The target was a winged helix-turn helix domain-containing protein from Cyanophyceae.

Target sequence: MNREEQIKAIRFDTEEWEKLFCKYQQEYIRKRLKAIKYLHEGQTRQEVMAKIDCARKSLIIWIDMYCEGGLKALATPMKSHRKQKLGKEEKGELKKMLLEKKPTDYDIDRQIWTGKSIIEVVNQRWNIQLKDSRIYDILKEIGLSHQKAHRDYENADQQAQQKFITTIKKN

Starting minibinder sequence: SNPYGYGIRAYYYFSEVIRELSKEAGASKRELRRLLRMLDDAYELEELFERFMEIMRIIREIKRANQ

Backbone model:
């Protein structure tokens, strides 16, 4: 039995759908729920993909989830790695990484930690989707913005900063 | 390796300075985003310093234009 025949064989519980859609606000859960509802309403896969802006492979995965576990399977949160923010333990681990490692230690083709290299590690390690704009806030939360460290850098490195820049310009 | 986190501390410090001085200079939100992107694009420490110095020149120009 193909997936379209499998979907038609399952009774669509409108009351359960509405309950789950009201309960869960996560965009990926709401997309899954909408996709299955549109399929039961008679829309083609192509129409659904265009309407909710999803990849074909994603829609196939959601159909399989629905056929195996119904609407509740679609509303099941992803494992803890789909968090949109870092918890306390994850922030501690990130802080240690940023202070002790380089991006190349994680197969990232950059030599220093900046917003771009940090986001690559965070998204890969914890399976989340942080935007570049959130990096400064995260650094502040993990304590890299401590005023003492800021002053120590400014005072201790002034002469070294100038010497370094002068050396680079001559080369 | 960088045992004292020199690169990440420099990056964060420069980001903080850029945000503070851009605000004082009257930079628009769009101008600030552009400047921060210039810093984020640095591939290595020497480039980070070079980009920061260029960003500081631009902030001074914005400040003069807004006086």
């Amino acid at each position: 039995m193909n997936r379209e025949e499998q979907i038609k064989a399952i009774r669509f519980d409108t009351e359960e759908w509405e309950k789950l859609f009201c309960k869960y606000q996560q965009e990926y859960i709401r997309k899954r729920l909408k996709a299955i509802k549109y399929l039961h309403e008679g829309q083609t896969r192509q129409e659904v993909m265009a309407k909710i802006d999803c990849a074909r492979k994603s829609l196939i995965i959601w159909i399989d989830m629905y056929c195996e576990g119904g609407l509740k399977a679609l509303a099941t949160p992803m494992k803890s790695h789909r968090k949109q923010k870092l918890g306390k333990e994850e922030k501690g681990e990130l802080k240690k990484m940023l202070l002790e490692k380089k991006p190349t230690d994680y197969d990232i083709d950059r030599q220093i930690w900046t917003g771009k290299s940090i986001i690559e590690v965070v998204n890969q390690r914890w399976n989340i989707q942080l935007k570049d704009s959130r990096i400064y806030d995260i650094l502040k939360e993990i304590g890299l913005s401590h005023q003492k460290a800021h002053r120590d850098y400014e005072n201790a490195d002034q002469q070294a900063q100038q010497k370094f820049i002068t050396t680079i310009k001559k080369n | 390796s960088n045992p004292y986190g020199y690169g990440i501390r420099a990056y964060y410090y420069f980001s903080e300075v850029i945000r503070e001085l851009s605000k004082e200079a009257g930079a628009s939100k769009r101008e600030l985003r552009r400047l921060l992107r210039m810093l984020d694009d640095a591939y290595e420490l020497e480039e980070l310093f070079e980009r920061f110095m260029e960003i500081m020149r631009i902030i001074r120009e914005i400040k003069r234009a807004n006086q």

All structures and binding changes described here were predicted by computation, not observed in experiments.

The first mutant, R9K/Y12F/D40E, scored level with the starting design, which remained the template for further edits. Binder Phe12 lost tyrosine's hydrogen bond to target Ser145 but still lay against Tyr136, Leu139 and Leu144, suggesting that the ring mattered more than the hydroxyl. Binder Glu40 hydrogen-bonded to target Thr114 and the backbone of Gly115 and Lys116, while binder Lys9, like the arginine, only grazed the surface.

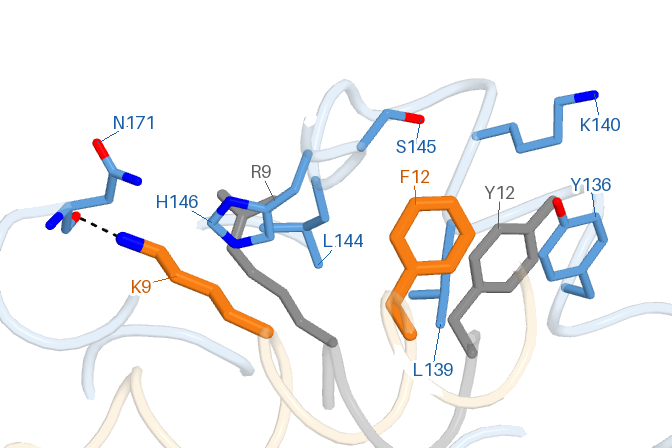
Y12F and R9K, with old side chains in gray, new ones in orange, and target residues including Tyr136, Leu139 and Ser145 in blue. Only one of the repeated predictions is pictured each time, with dashes for its possible hydrogen bonds; only those that persist from model to model count as bonds in the text.

Y6W was predicted to bind better and became the template. Binder Tyr6 had rested on target Tyr153, whereas Trp6 found no lasting partner. The benefit may have been indirect: binder Tyr4 now lay against target Glu100, and binder Arg37 formed a salt bridge with target Asp132.

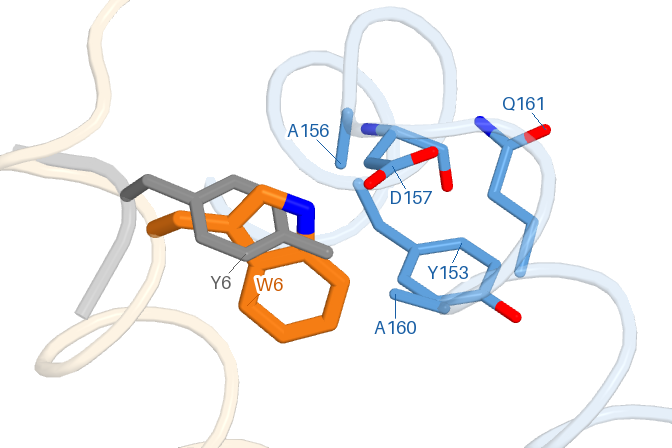
Y6W with target Tyr153, Ala156 and Gln161.

F52Y was predicted to be tolerated, without benefit, and was not kept. Neither ring at this position in the binder's third helix held on to the target, and a new contact between binder Leu21 and target Tyr153 made no evident difference.

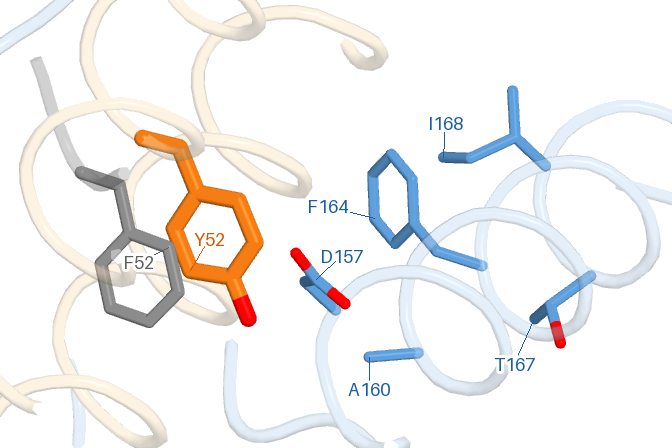
F52Y with target Ala160, Phe164 and Ile168.

With R9E, predicted binding was about the same, and the template stood. Binder Arg9 had only brushed target Leu99, and its replacement only brushed target Ser145. Such a peripheral position probably had little preference for either charge.

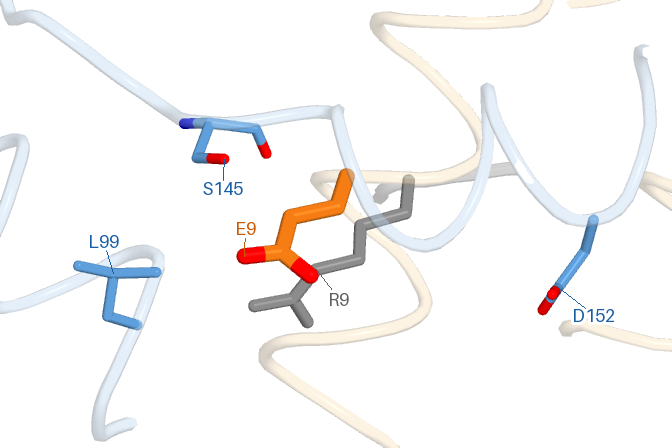
R9E with target Leu99, Ser145 and Asp152.

I8M/R37V/F49Y scored far below the template. Binder Met8 still reached target Leu98 and Trp113, but exchanged Leu139 for Leu99 and Leu144. Binder Val37 could not keep the salt bridge to target Asp132, and binder Tyr49 made new contacts with target Gln158 and Gln161. The whole binder shifted, and its Tyr12 left target Lys140. The longer side chain at position 8 or the lost charge may have contributed, but neither was tested alone.

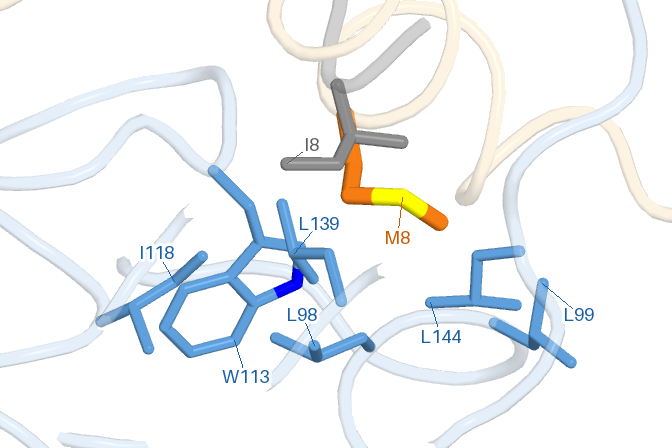
I8M with target Leu98, Leu99, Trp113 and Leu144.

G7A/D40E/F49L was expected to be a weaker binder than the template. The methyl group of binder Ala7 met target Ile112, binder Glu40 added hydrogen bonds to the backbone of target Gly115 and Lys116, and binder Leu49 reached target Ile165 and Lys169. The salt bridge from binder Arg37 to target Asp132 disappeared, but otherwise the contacts did little to explain the decline.

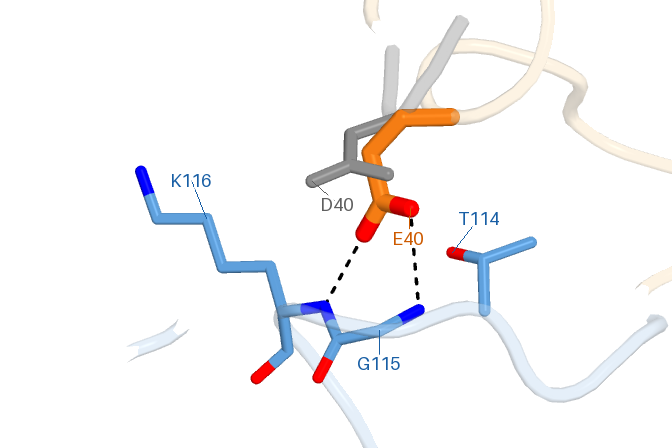
D40E with target Thr114, Gly115 and Lys116.

For Y12K/Y13W/F49W, predicted binding was weaker. Binder Tyr12 had covered a broad target patch that included Tyr136, Leu139, Lys140 and Leu144, of which lysine retained only the leucines. Both new tryptophans gained contacts around target Phe164. A plausible reading was that these could not make up for replacing a well-seated ring with a flexible, charged chain.

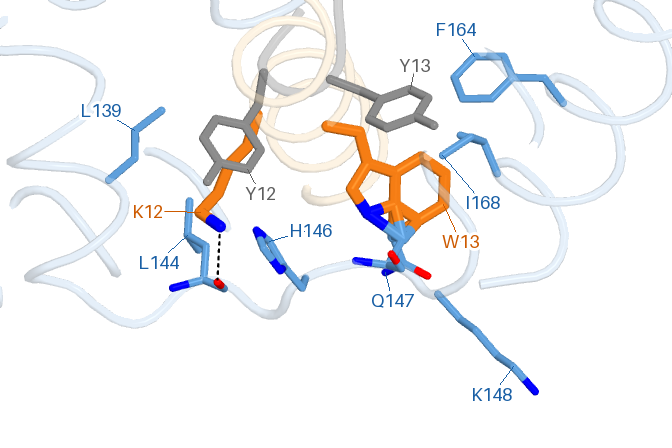
Y12K and Y13W with target Leu139, Leu144, Gln147 and Phe164.

Y13G/L48W/M56R was predicted to be severely damaging. No reliable complex emerged, leaving only the old contacts as a guide: binder Tyr13 had leaned on target Phe164 and binder Leu48 on target Ile112, while binder Met56 had no stable partner. Glycine may have removed packing and loosened the first helix, and tryptophan may have been too bulky at position 48.

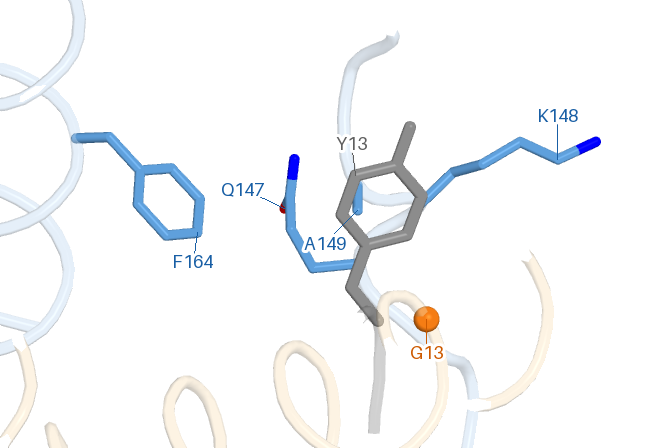
Y13G with target Gln147, Ala149 and Phe164.

Y4W/Y11F/V17I scored below the template. Binder Phe11 stayed against target Thr114 and Leu139, but lacked the hydroxyl that had bonded to the backbone of Gly115. Binder residue 4 moved from target Glu100 to Lys101 and Lys102, and binder Ile17 picked up target Tyr153. The missing hydrogen bond was a likely cost, although binder Arg37 also lost its salt bridge.

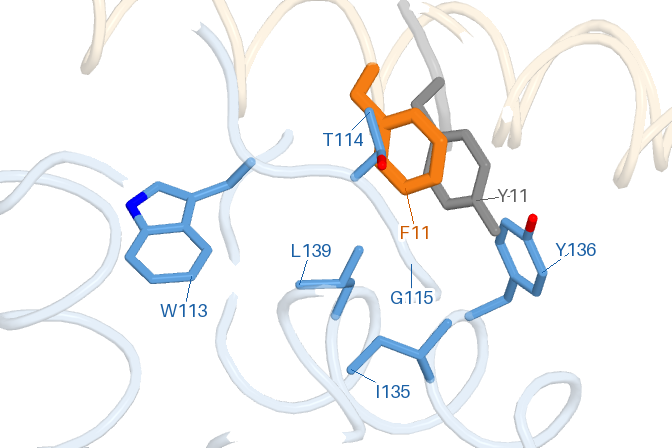
Y11F with target Thr114, Gly115 and Leu139.

Y11S/S15F/R19L was predicted to bind far worse, and the binder could not be placed with confidence. Serine was probably too short to replace binder Tyr11, which had both packed against target Leu139 and bonded to the Gly115 backbone. Binder Ser15 had skimmed target Tyr136 and binder Arg19 had rested on it, so a new phenylalanine may also have crowded that spot.

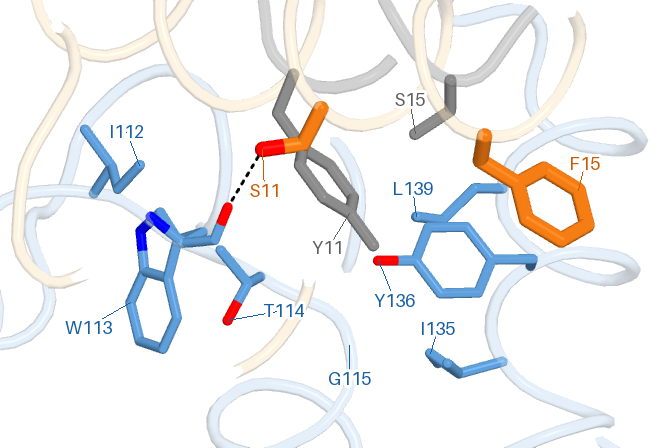
Y11S and S15F with target Thr114, Gly115, Tyr136 and Leu139.

Predicted binding for Y11T/Y13S/F49E was far weaker than for the template, with no dependable arrangement of the chains. Small polar groups replaced binder Tyr11 and Tyr13, which had covered target Leu139 and Phe164 respectively, probably stripping hydrophobic surface from the first helix. Binder Phe49 had lacked a steady partner, leaving the effect of glutamate there unclear.

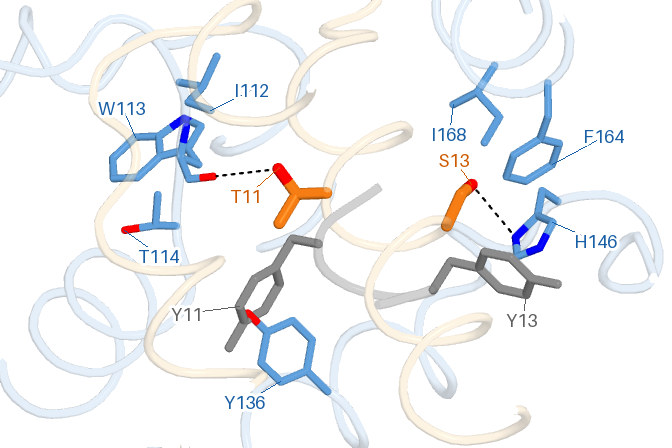
Y11T and Y13S with target Thr114, Tyr136 and Phe164.

Y13E/F14W/Y43D was expected to be a much weaker binder. In the binder's loop, Tyr43 had lain along target Asp109, Arg110 and Gln111. Aspartate kept the backbone hydrogen bond to target Gln111 and formed a salt bridge with Arg110, but lost the ring's packing. Binder Glu13 gave up target Phe164, and binder Trp14 hardly engaged. The binder's Tyr4 contact and Arg37 salt bridge also went, so the new charge pair apparently fell well short of covering the losses.

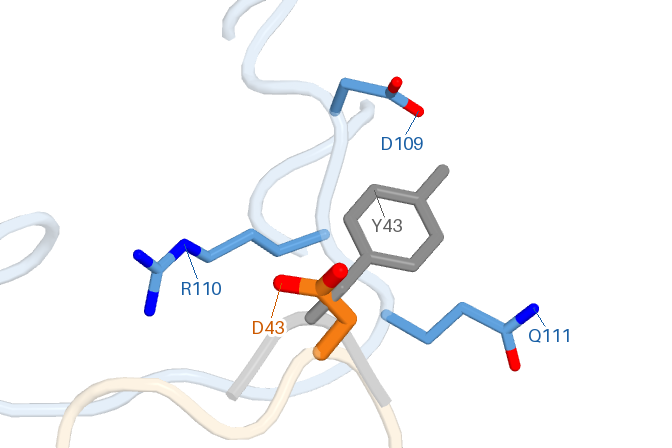
Y43D with target Asp109, Arg110 and Gln111.

W6Y/R9E/A10L scored above the template and replaced it. The binder settled into a shifted position, with its restored Tyr6 against target Phe164 and Ile168 and its Leu10 against target Ala149 and Phe164. Neither preceding side chain had held a contact. Binder Glu9 stayed peripheral. Since R9E alone had been neutral and tryptophan had earlier beaten tyrosine, the added leucine was a plausible contributor, though never isolated. Binder Arg37 lost its salt bridge here too, so that pair appeared dispensable.

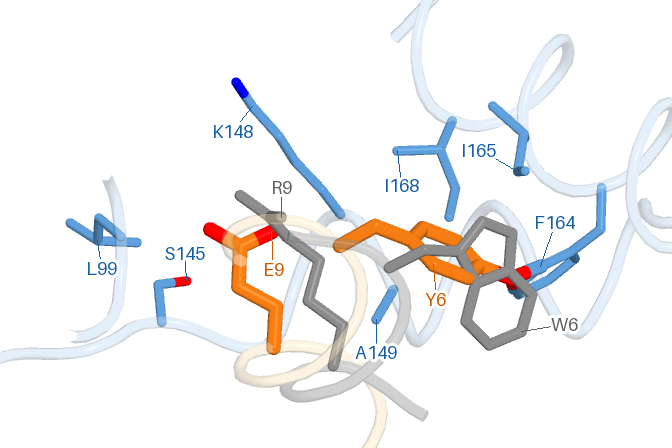
W6Y and R9E with target Leu99, Ala149, Phe164 and Ile168.

I8V/R19L/L39R was predicted to be highly damaging to the new template. Binder Val8 kept target Leu98 and Trp113 while trading Leu139 for Leu144, and binder Leu19 still met target Tyr136. Binder Arg39 only grazed target Ile135, but its neighbor Asp40 lost hydrogen bonds to target Thr114 and Gly115, and binder Glu16 lost its bond to target Tyr136. Replacing leucine with a charged residue may have disturbed the end of the second helix.

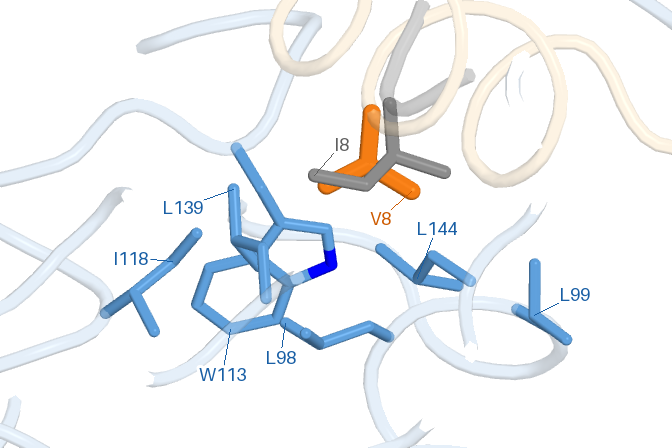
I8V with target Leu98, Trp113, Leu139 and Leu144.

I8V/E44D/L45I was predicted to be advantageous and became the template. Binder Val8 made the same exchange as before, suggesting that the preceding drop depended on R19L, L39R or their combination with it. Binder Asp44 and Ile45 kept their predecessors' contacts with target Gln111 and Ile112 respectively. Elsewhere, binder Tyr6 gained target Ala149, binder Glu9 gained target Leu144, and binder Arg37 rejoined target Asp132, although some hydrogen bonds were lost. These conservative edits may have refined the fit, but none could be credited alone.

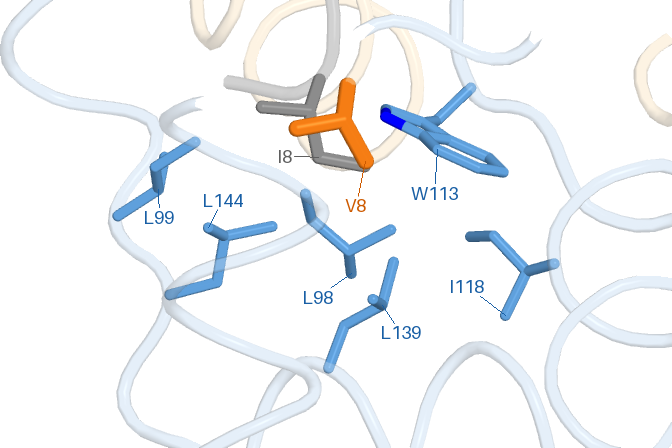
I8V with target Leu98, Trp113, Ile118 and Leu144.

G5T/V8R/D40Y scored far below the template and gave no trustworthy model of the complex. Binder Val8 had nestled among target Leu98, Trp113 and Leu144, a hydrophobic site probably ill suited to a long, charged arginine. Binder Asp40 had sat against target Gly115, its backbone hydrogen-bonded to target Thr114, Gly115 and Lys116. Tyrosine removed a negative charge near target Asp132, but may have been too bulky for so close an approach. Binder Gly5 had only skimmed target Leu98 and Leu99, leaving the effect of threonine unclear.

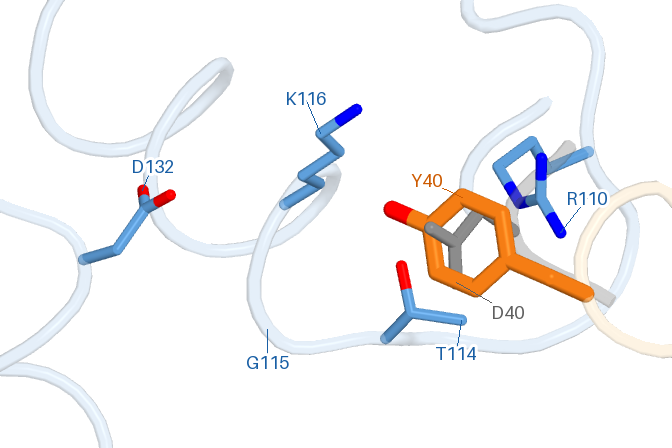
D40Y with target Thr114, Gly115, Lys116 and Asp132.

The I8V/E44D/L45I mutant was the best design overall. It differed from the start by I8V/R9E/A10L/E44D/L45I and was predicted to bind far better, with a confidently modelled interface.

Final sequence: SNPYGYGVELYYYFSEVIRELSKEAGASKRELRRLLRMLDDAYDIEELFERFMEIMRIIREIKRANQ

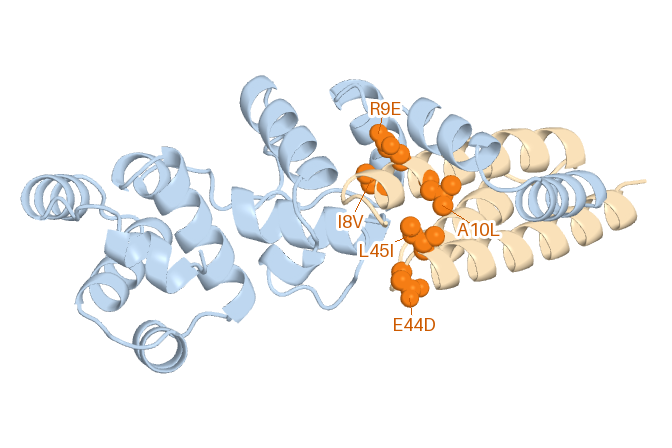
The final complex, with the target in pale blue, the binder in pale orange and side chains that differ from the start as orange spheres.

The predictions favored a first helix with a compact, branched hydrophobic residue at position 8 against target Leu98 and Trp113, tyrosine at 11 to cover target Leu139 and bond to the Gly115 backbone, and an aromatic ring at 12 across target Tyr136, Leu139 and Leu144. Leucine at 10 and tyrosine at 13 belonged to the best combination, though their separate contributions were unresolved.

Along the target stretch from Asp109 to Lys116, the favored binder offered backbone hydrogen bonds from Asp40, salt bridges from Asp41 and the ring of Tyr43, with aliphatic side chains at 45 and 48 against target Ile112. The changes to avoid, all judged from combined edits, were small or charged replacements for the binder's aromatic residues at 11, 12, 13 and 43, a charge at 8 together with a bulky ring at 40, and the pairing of leucine at 19 with arginine at 39.